# A nanobody against a cyanobacterial glutaredoxin

The target was a glutaredoxin family protein from the Cyanobacteriota/Melainabacteria group, and the binder a 125-residue nanobody. Every structure and outcome here was computed, and none was checked by experiment.

Target sequence: MNCFSVFEKLWQRLKPQVESSRFAGFDLTKQPDELVLYKFDRCIFCQRVMGFIRQHQLPVSYRDVQETPAYRQELFQLTGRTQVPCLVIDGQPMLESADIVAYLRHIYVSADKPTHAS

Starting design: EVQLLESGGGLVQPGGSLRLSCAASGRTSSLILMGWFRQAPGKGREFVATITTEDDFTYYGDSVKGRFTISRDNSKNTAYLQMNSLRAEDTAVYYCAAGDSETYDSEDEKDYEYWGQGTQVTVSS

Computed backbone of the complex, before any changes:
């Protein structure tokens, strides 16, 4: 029985109502205290996220997993994967570049929230 | 599943321009990335440029930044490589590549699932 594949496709069609569950477990009511992006410069999806961060001058610290191998090990401990980009939001990891950009846009751009100090 | 067909290669003088096209057909809705690699005689494949299909975000190899522009026409499922200020070292077979999953290293050919047959670009004085 292969119900999970059909469920995944239906889930994608219902995404507008799932926007809040897309970020389940993340606090959307305030800006986080700490943002860390695990990244690799040759990854276009990392470049997409970093471009957004730069455009809006967001308060994100970078951890380059190629320049510092220890960060790759940290990423694996946090996520079980070596996938980048990964945004760690007050210690909680978020994968997928599109989700990361949507989260940051919600918190810092599309809401009337205080600008984060550097 | 996905077929890629390049066109637009040819012979051009140094300083000249060419525009390559890569038409995608088949299950193109699964593609998240389209790009270009090249292979000069006696060398391995070198990354040239890549573009995301969702929002047309671009990323370029260092050797082509400022001279080449990658773009897309979503209605035609086609990627383009505009090559300006061509040099002899740009002489190569240019391959279109496409991927259907987020990759770790966009410059690594192993991260692209689909490939075209290649089109020759020759820059000769």
């Amino acid at each position: 029985m292969n119900c999970f594949s059909v469920f995944e496709k239906l889930w994608q069609r219902l995404k507008p109502q799932v926007e809040s569950s897309r970020f389940a477990g993340f606090d959307l009511t305030k800006q986080p205290d700490e943002l860390v992006l695990y990244k690799f410069d040759r990854c276009i999806f990392c470049q997409r996220v970093m471009g957004f961060i730069r455009q809006h001058q967001l308060p994100v610290s970078y951890r380059d997993v190629q320049e510092t191998p220890a960060y790759r090990q940290e990423l694996f401990q946090l996520t079980g994967r070596t996938q980048v980009p990964c945004l760690v939001i007050d210690g909680q990891p978020m994968l997928e570049s599109a989700d990361i950009v949507a989260y940051l846009r919600h918190i810092y751009v599309s809401a009337d929230k205080p600008t984060h100090a550097s | 599943e996905v077929q890629l067909l390049e066109s637009g290669g040819g012979l051009v003088q140094p300083g000249g321009s060419l525009r390559l096209s890569c038409a995608a057909s088949g299950r193109t809705s699964s593609l998240i990335l389209m790009g270009w690699f090249r292979q000069a005689p006696g060398k391995g494949r070198e990354f040239v440029a890549t573009i995301t299909t969702e929002d047309d975000f671009t990323y370029y190899g260092d050797s082509v930044k400022g001279r080449f522009t990658i773009s897309r026409d979503n209605s035609k499922n086609t990627a383009y490589l505009q090559m300006n200020s061509l040099r002899a070292e740009d002489t190569a077979v240019y391959y279109c590549a496409a991927g259907d999953s987020e990759t770790y290293d966009s410059e690594d050919e192993k991260d692209y699932e689909y490939w075209g047959q290649g089109t020759q670009v020759t820059v000769s004085s």

Residues are numbered sequentially along each chain, without an antibody numbering scheme.

The starting design sat over the target's helical residues I44 and F45. From CDR1, I32 and L33 rested on F45, while L33 joined T50, T52, F57 and Y59 of CDR2 around I44. The binder's E54 and D55 formed salt bridges with target R48. In CDR3, D105 and E107 paired with target R42, S106 hydrogen-bonded to the backbone of R42 and I44, Y104 lay against F40, V65 and V84, and E102 reached F45 and S97. Each round altered the working design, the best one found up to that point.

## Round 1: T50Y+E102I

T50Y+E102I was predicted to diminish binding greatly. No reliable pose emerged, so the new contacts are unknown. Tyrosine may have been too bulky for T50's place against target I44, and isoleucine could not reproduce E102's side-chain hydrogen bond to S97. The starting design was retained.

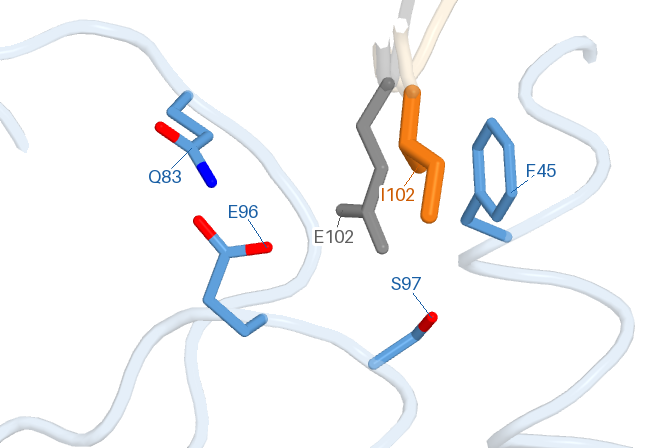
E102I near target F45, Q83, E96 and S97, with the variant laid onto the earlier pose (old side chain gray, new one orange, target residues blue). Only one of the repeated predictions is pictured each time, with dashes for its possible hydrogen bonds; the description keeps to bonds found in a majority of the models.

## Round 2: T52I

T52I gave a better predicted binder. Threonine had touched target I44 and F45; isoleucine kept those contacts and reached R48 too. A larger, wholly nonpolar side chain probably suited this hydrophobic patch and the aliphatic stem of the arginine. The variant became the working design.

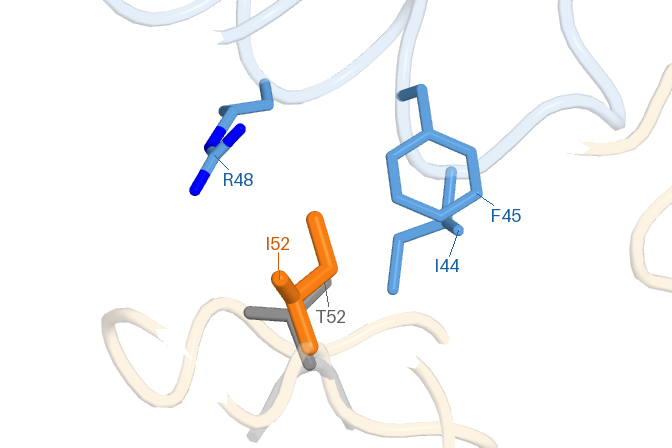
T52I with target I44, F45 and R48.

## Round 3: L33A+D100P

L33A+D100P was computed to be strongly unfavorable and was discarded. Leucine had covered target I44 and F45, whereas alanine only grazed F45. The binder's Y104 also lost a hydrogen bond to Q66 that it made in the working design. Position 100 had no lasting target contact before or after, though proline could have distorted CDR3, so the lost leucine is only one possible cause.

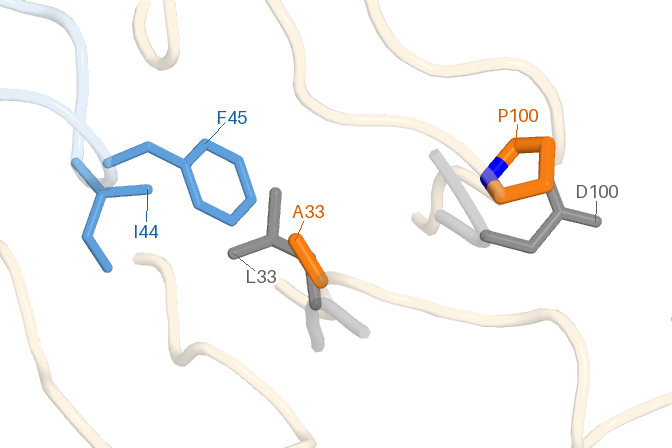
L33A+D100P with target I44 and F45.

## Round 4: I52V+S106T

I52V+S106T produced a poorer predicted binder. The shorter valine still met target I44 and F45 but no longer R48. Threonine preserved the contacts of S106, yet nearby Y104 lost its hold on F40, Q66 and R72. Reduced reach at 52 or a loop disturbed by the added methyl at 106 could explain the result. Neither was kept.

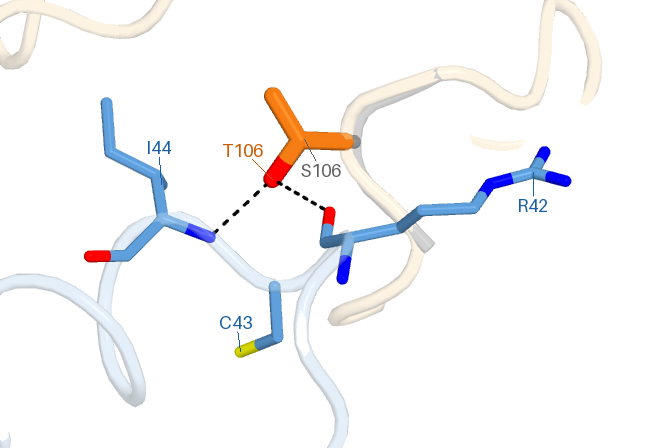
S106T with target R42, C43 and I44, the old binder laid onto the new pose.

## Round 5: Y104G

Y104G left predicted binding essentially unchanged. Tyrosine had lain against target F40, V65 and V84 and hydrogen-bonded to Q66 and R72, while glycine merely brushed F40, R42 and C43. The contacts do not explain why so large a loss cost so little. The working design kept its tyrosine.

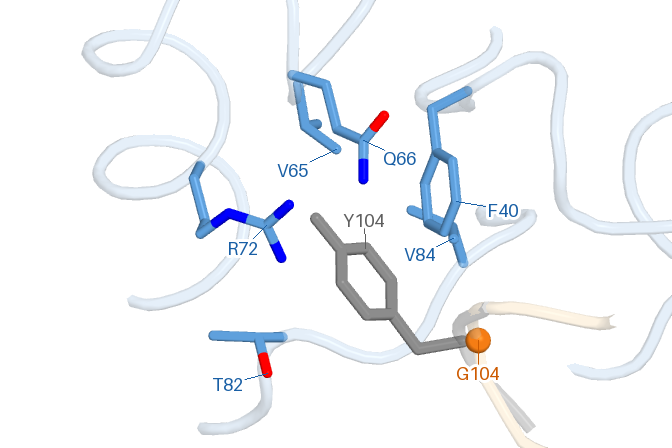
Y104G with target F40, V65, Q66, R72, T82 and V84.

## Round 6: D55Y+Y104L

Predicted binding was sharply diminished by D55Y+Y104L. Y55 leaned on target R48 and hydrogen-bonded to it, but the salt bridge was gone, as was that of neighboring E54. L104 only skimmed F40 and C43. Since removing the Y104 side chain had been tolerated, lost charge pairing is a plausible cause, though leucine may have carried its own cost. The pair was dropped.

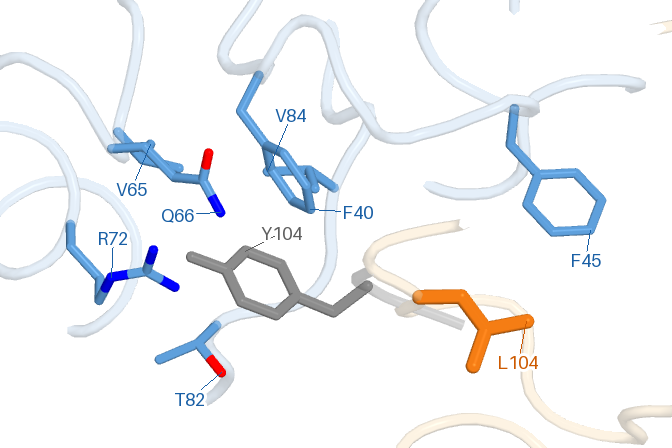
Y104L with target F40, F45, V65, Q66, R72, T82 and V84.

## Round 7: D105R+S106G

D105R+S106G made a far poorer predicted binder and was set aside. Arginine put a positive charge where aspartate had paired with target R42, and glycine gave up serine's hydrogen bonds to the target backbone. The pose shifted: R105 still touched F40 and formed a backbone hydrogen bond with I44, but Y104 lost F40, Q66 and R72. Together the substitutions appear to have dislodged this stretch of CDR3.

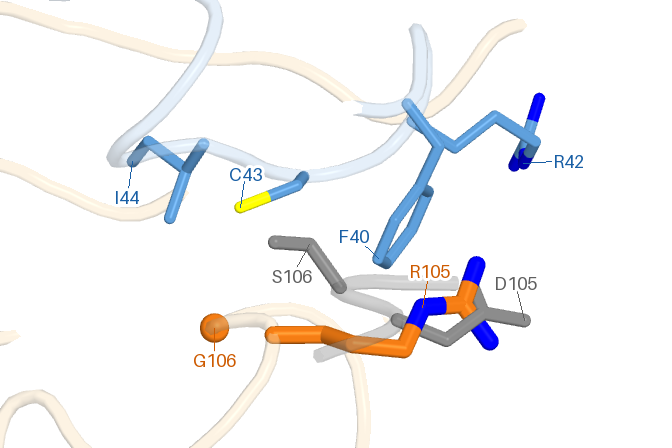
D105R+S106G with target F40, R42, C43 and I44.

## Round 8: F57Y+Y59E

F57Y+Y59E was computed to be highly unfavorable, and the variant could not be placed with confidence. In the working design, both rings had lain over target I44 and Q47, with F57 also meeting R48 and Y59 meeting R42. Putting a carboxylate in place of a ring beside nonpolar I44 seems the harsher change, but the added hydroxyl at 57 was not tested separately. Both original residues stayed.

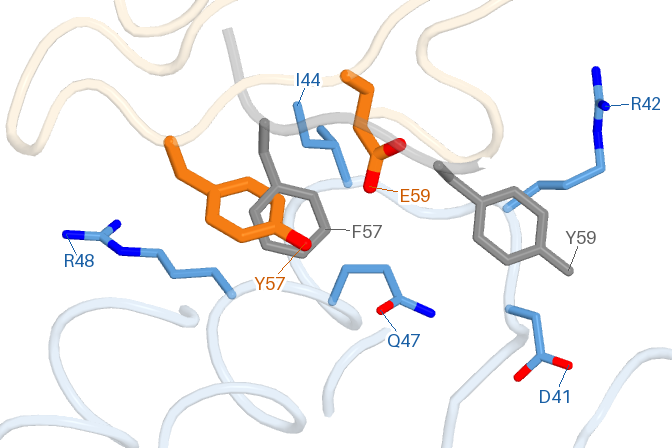
F57Y+Y59E with target D41, R42, I44, Q47 and R48.

## Round 9: I32V+T103I

I32V+T103I was predicted to boost binding. Valine maintained the CDR1 contact with target F45, and I103 settled against that ring, which threonine had only grazed. The binder's E102 drew against E96 and S97, while S106 lost its packing against I44. Better nonpolar cover of F45 may have helped, although the credit cannot be divided. Both substitutions were carried forward.

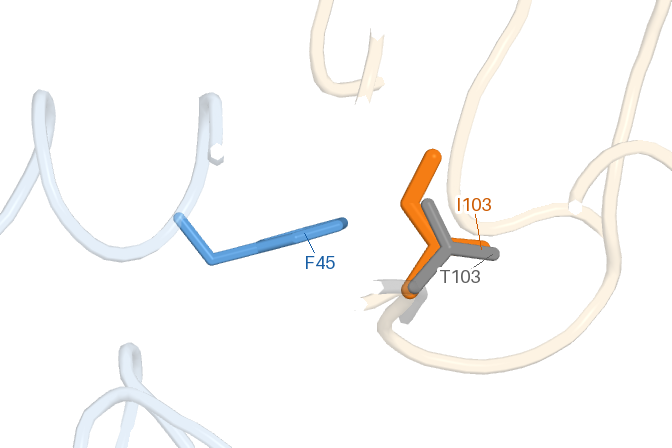
T103I with target F45.

## Round 10: G99A+S101R

With G99A+S101R, the design became a better predicted binder. Neither CDR3 position had held a steady target contact; afterward A99 still had none, R101 just brushed F45, and I103 eased away from F45. These contacts do not account for the gain, which might reflect a more suitable loop shape. The pair joined the working design.

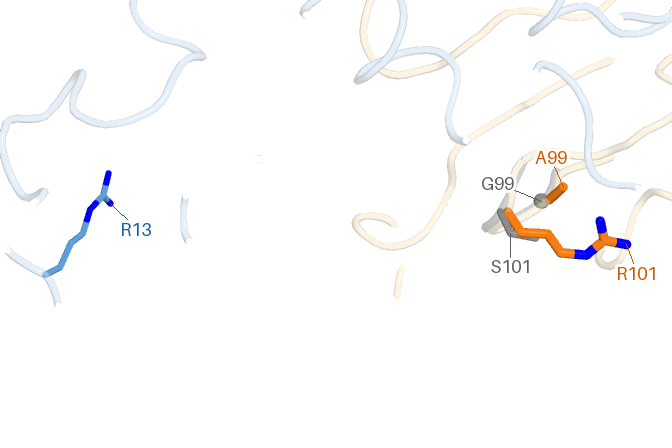
G99A+S101R with target R13.

## Round 11: R101K+I103T

R101K+I103T was computed to be unfavorable. Lysine lost arginine's slight contact with target F45, and threonine, like isoleucine before it, only skirted C43 and F45. The binder's E102 stopped packing against S97, although S106 regained I44. These positions may act through the conformation of CDR3 more than through direct contact. R101 and I103 remained.

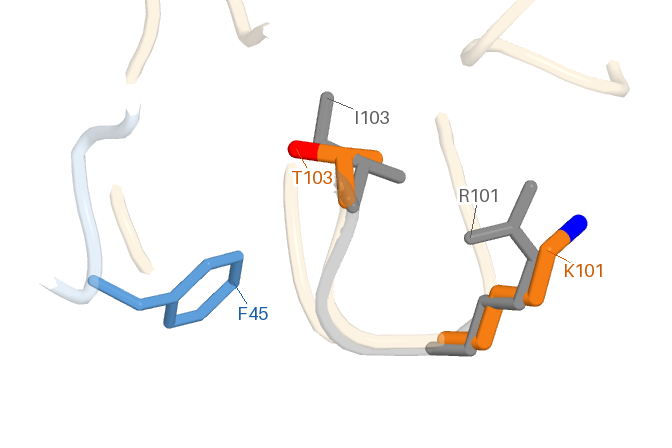
R101K+I103T with target F45.

## Round 12: Y104L

Y104L, this time alone, was predicted to diminish binding and was not adopted. Leucine retained target F40 but lost V65, V84 and the hydrogen bonds to Q66 and R72. Those losses are an incomplete explanation, since glycine had shed them without penalty in an earlier working design. A branched side chain may fit poorly here, or the altered CDR3 may have depended more on tyrosine.

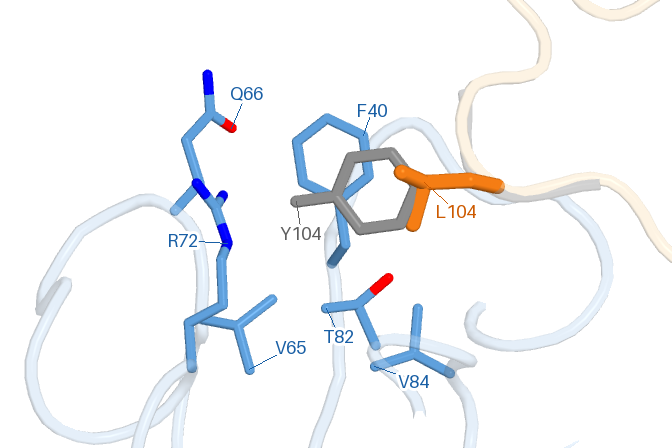
Y104L with target F40, V65, Q66, R72, T82 and V84.

## Round 13: T50I

T50I yielded a much poorer predicted binder. Isoleucine touched target I44 as threonine had, but the binder's L33 lost its own contact with I44. The larger side chain may have crowded that cluster, or threonine's hydroxyl may have helped organize it. The same exchange that had been favorable at 52 was thus rejected at 50.

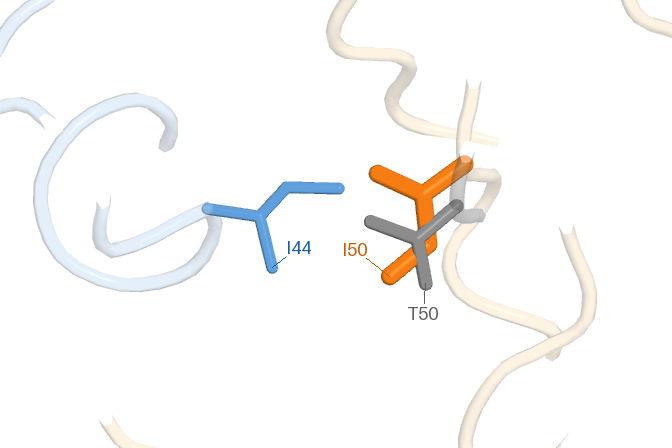
T50I with target I44.

## Round 14: Y59Q+Y104W

Y59Q+Y104W was computed to be unfavorable. Glutamine stayed against target I44 and hydrogen-bonded to the backbone of R42 and I44, but gave up the ring's packing on R42 and Q47. Tryptophan spread across F40, V65, R72, T82 and V84 without tyrosine's hydrogen bonds. The new contacts apparently did not repay the old, and the working design stood.

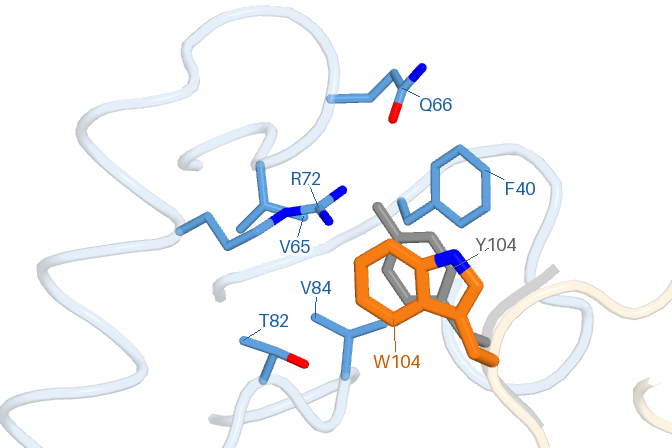
Y104W with target F40, V65, Q66, R72, T82 and V84.

## Round 15: T50V+Y104I

T50V+Y104I was predicted to diminish binding and was not kept. I104, like leucine, held only target F40, and E102 lost its packing on E96 and its hydrogen bond to the S97 backbone. V50 still met I44, but L33 again came away from it. Valine is about the size of threonine, which hints that the hydroxyl at 50 mattered, although the second substitution clouds that inference.

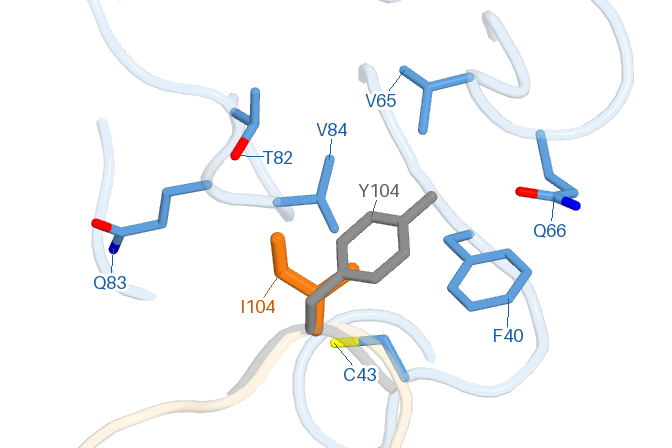
Y104I with target F40, C43, V65, Q66, T82, Q83 and V84.

## The final design

The best design overall came from round 10 and carried I32V+T52I+G99A+S101R+T103I. It was a far better predicted binder than the starting design, with a confidently modelled interface.

Final design: EVQLLESGGGLVQPGGSLRLSCAASGRTSSLVLMGWFRQAPGKGREFVATIITEDDFTYYGDSVKGRFTISRDNSKNTAYLQMNSLRAEDTAVYYCAAADREIYDSEDEKDYEYWGQGTQVTVSS

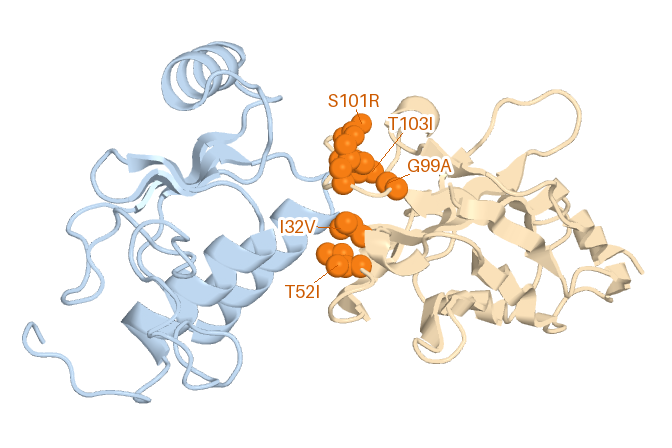
The whole final complex, with the target pale blue, the binder pale orange and side chains that differ from the start as orange spheres.

## What this target wants

The predictions favor a close-fitting, largely nonpolar cover over target I44 and F45, supplied by binder L33, I52, F57 and Y59, with a small polar threonine at 50. They favor acidic side chains toward the flanking arginines: E54 and D55 for target R48, and D105 and E107 for target R42. Binder S106 hydrogen-bonds to the target backbone, and E102 to S97. Tyrosine is a sound choice at 104, although glycine was tolerated in an earlier design. V32, A99, R101 and I103 were favored in pairs, despite making little direct contact in the final model.

The predictions argue against isoleucine at 50 and leucine at 104, each unfavorable alone. On the weaker evidence of paired substitutions, they also discourage shrinking 33 or 52, removing the ring at 59, and giving up the acids that face the target's arginines.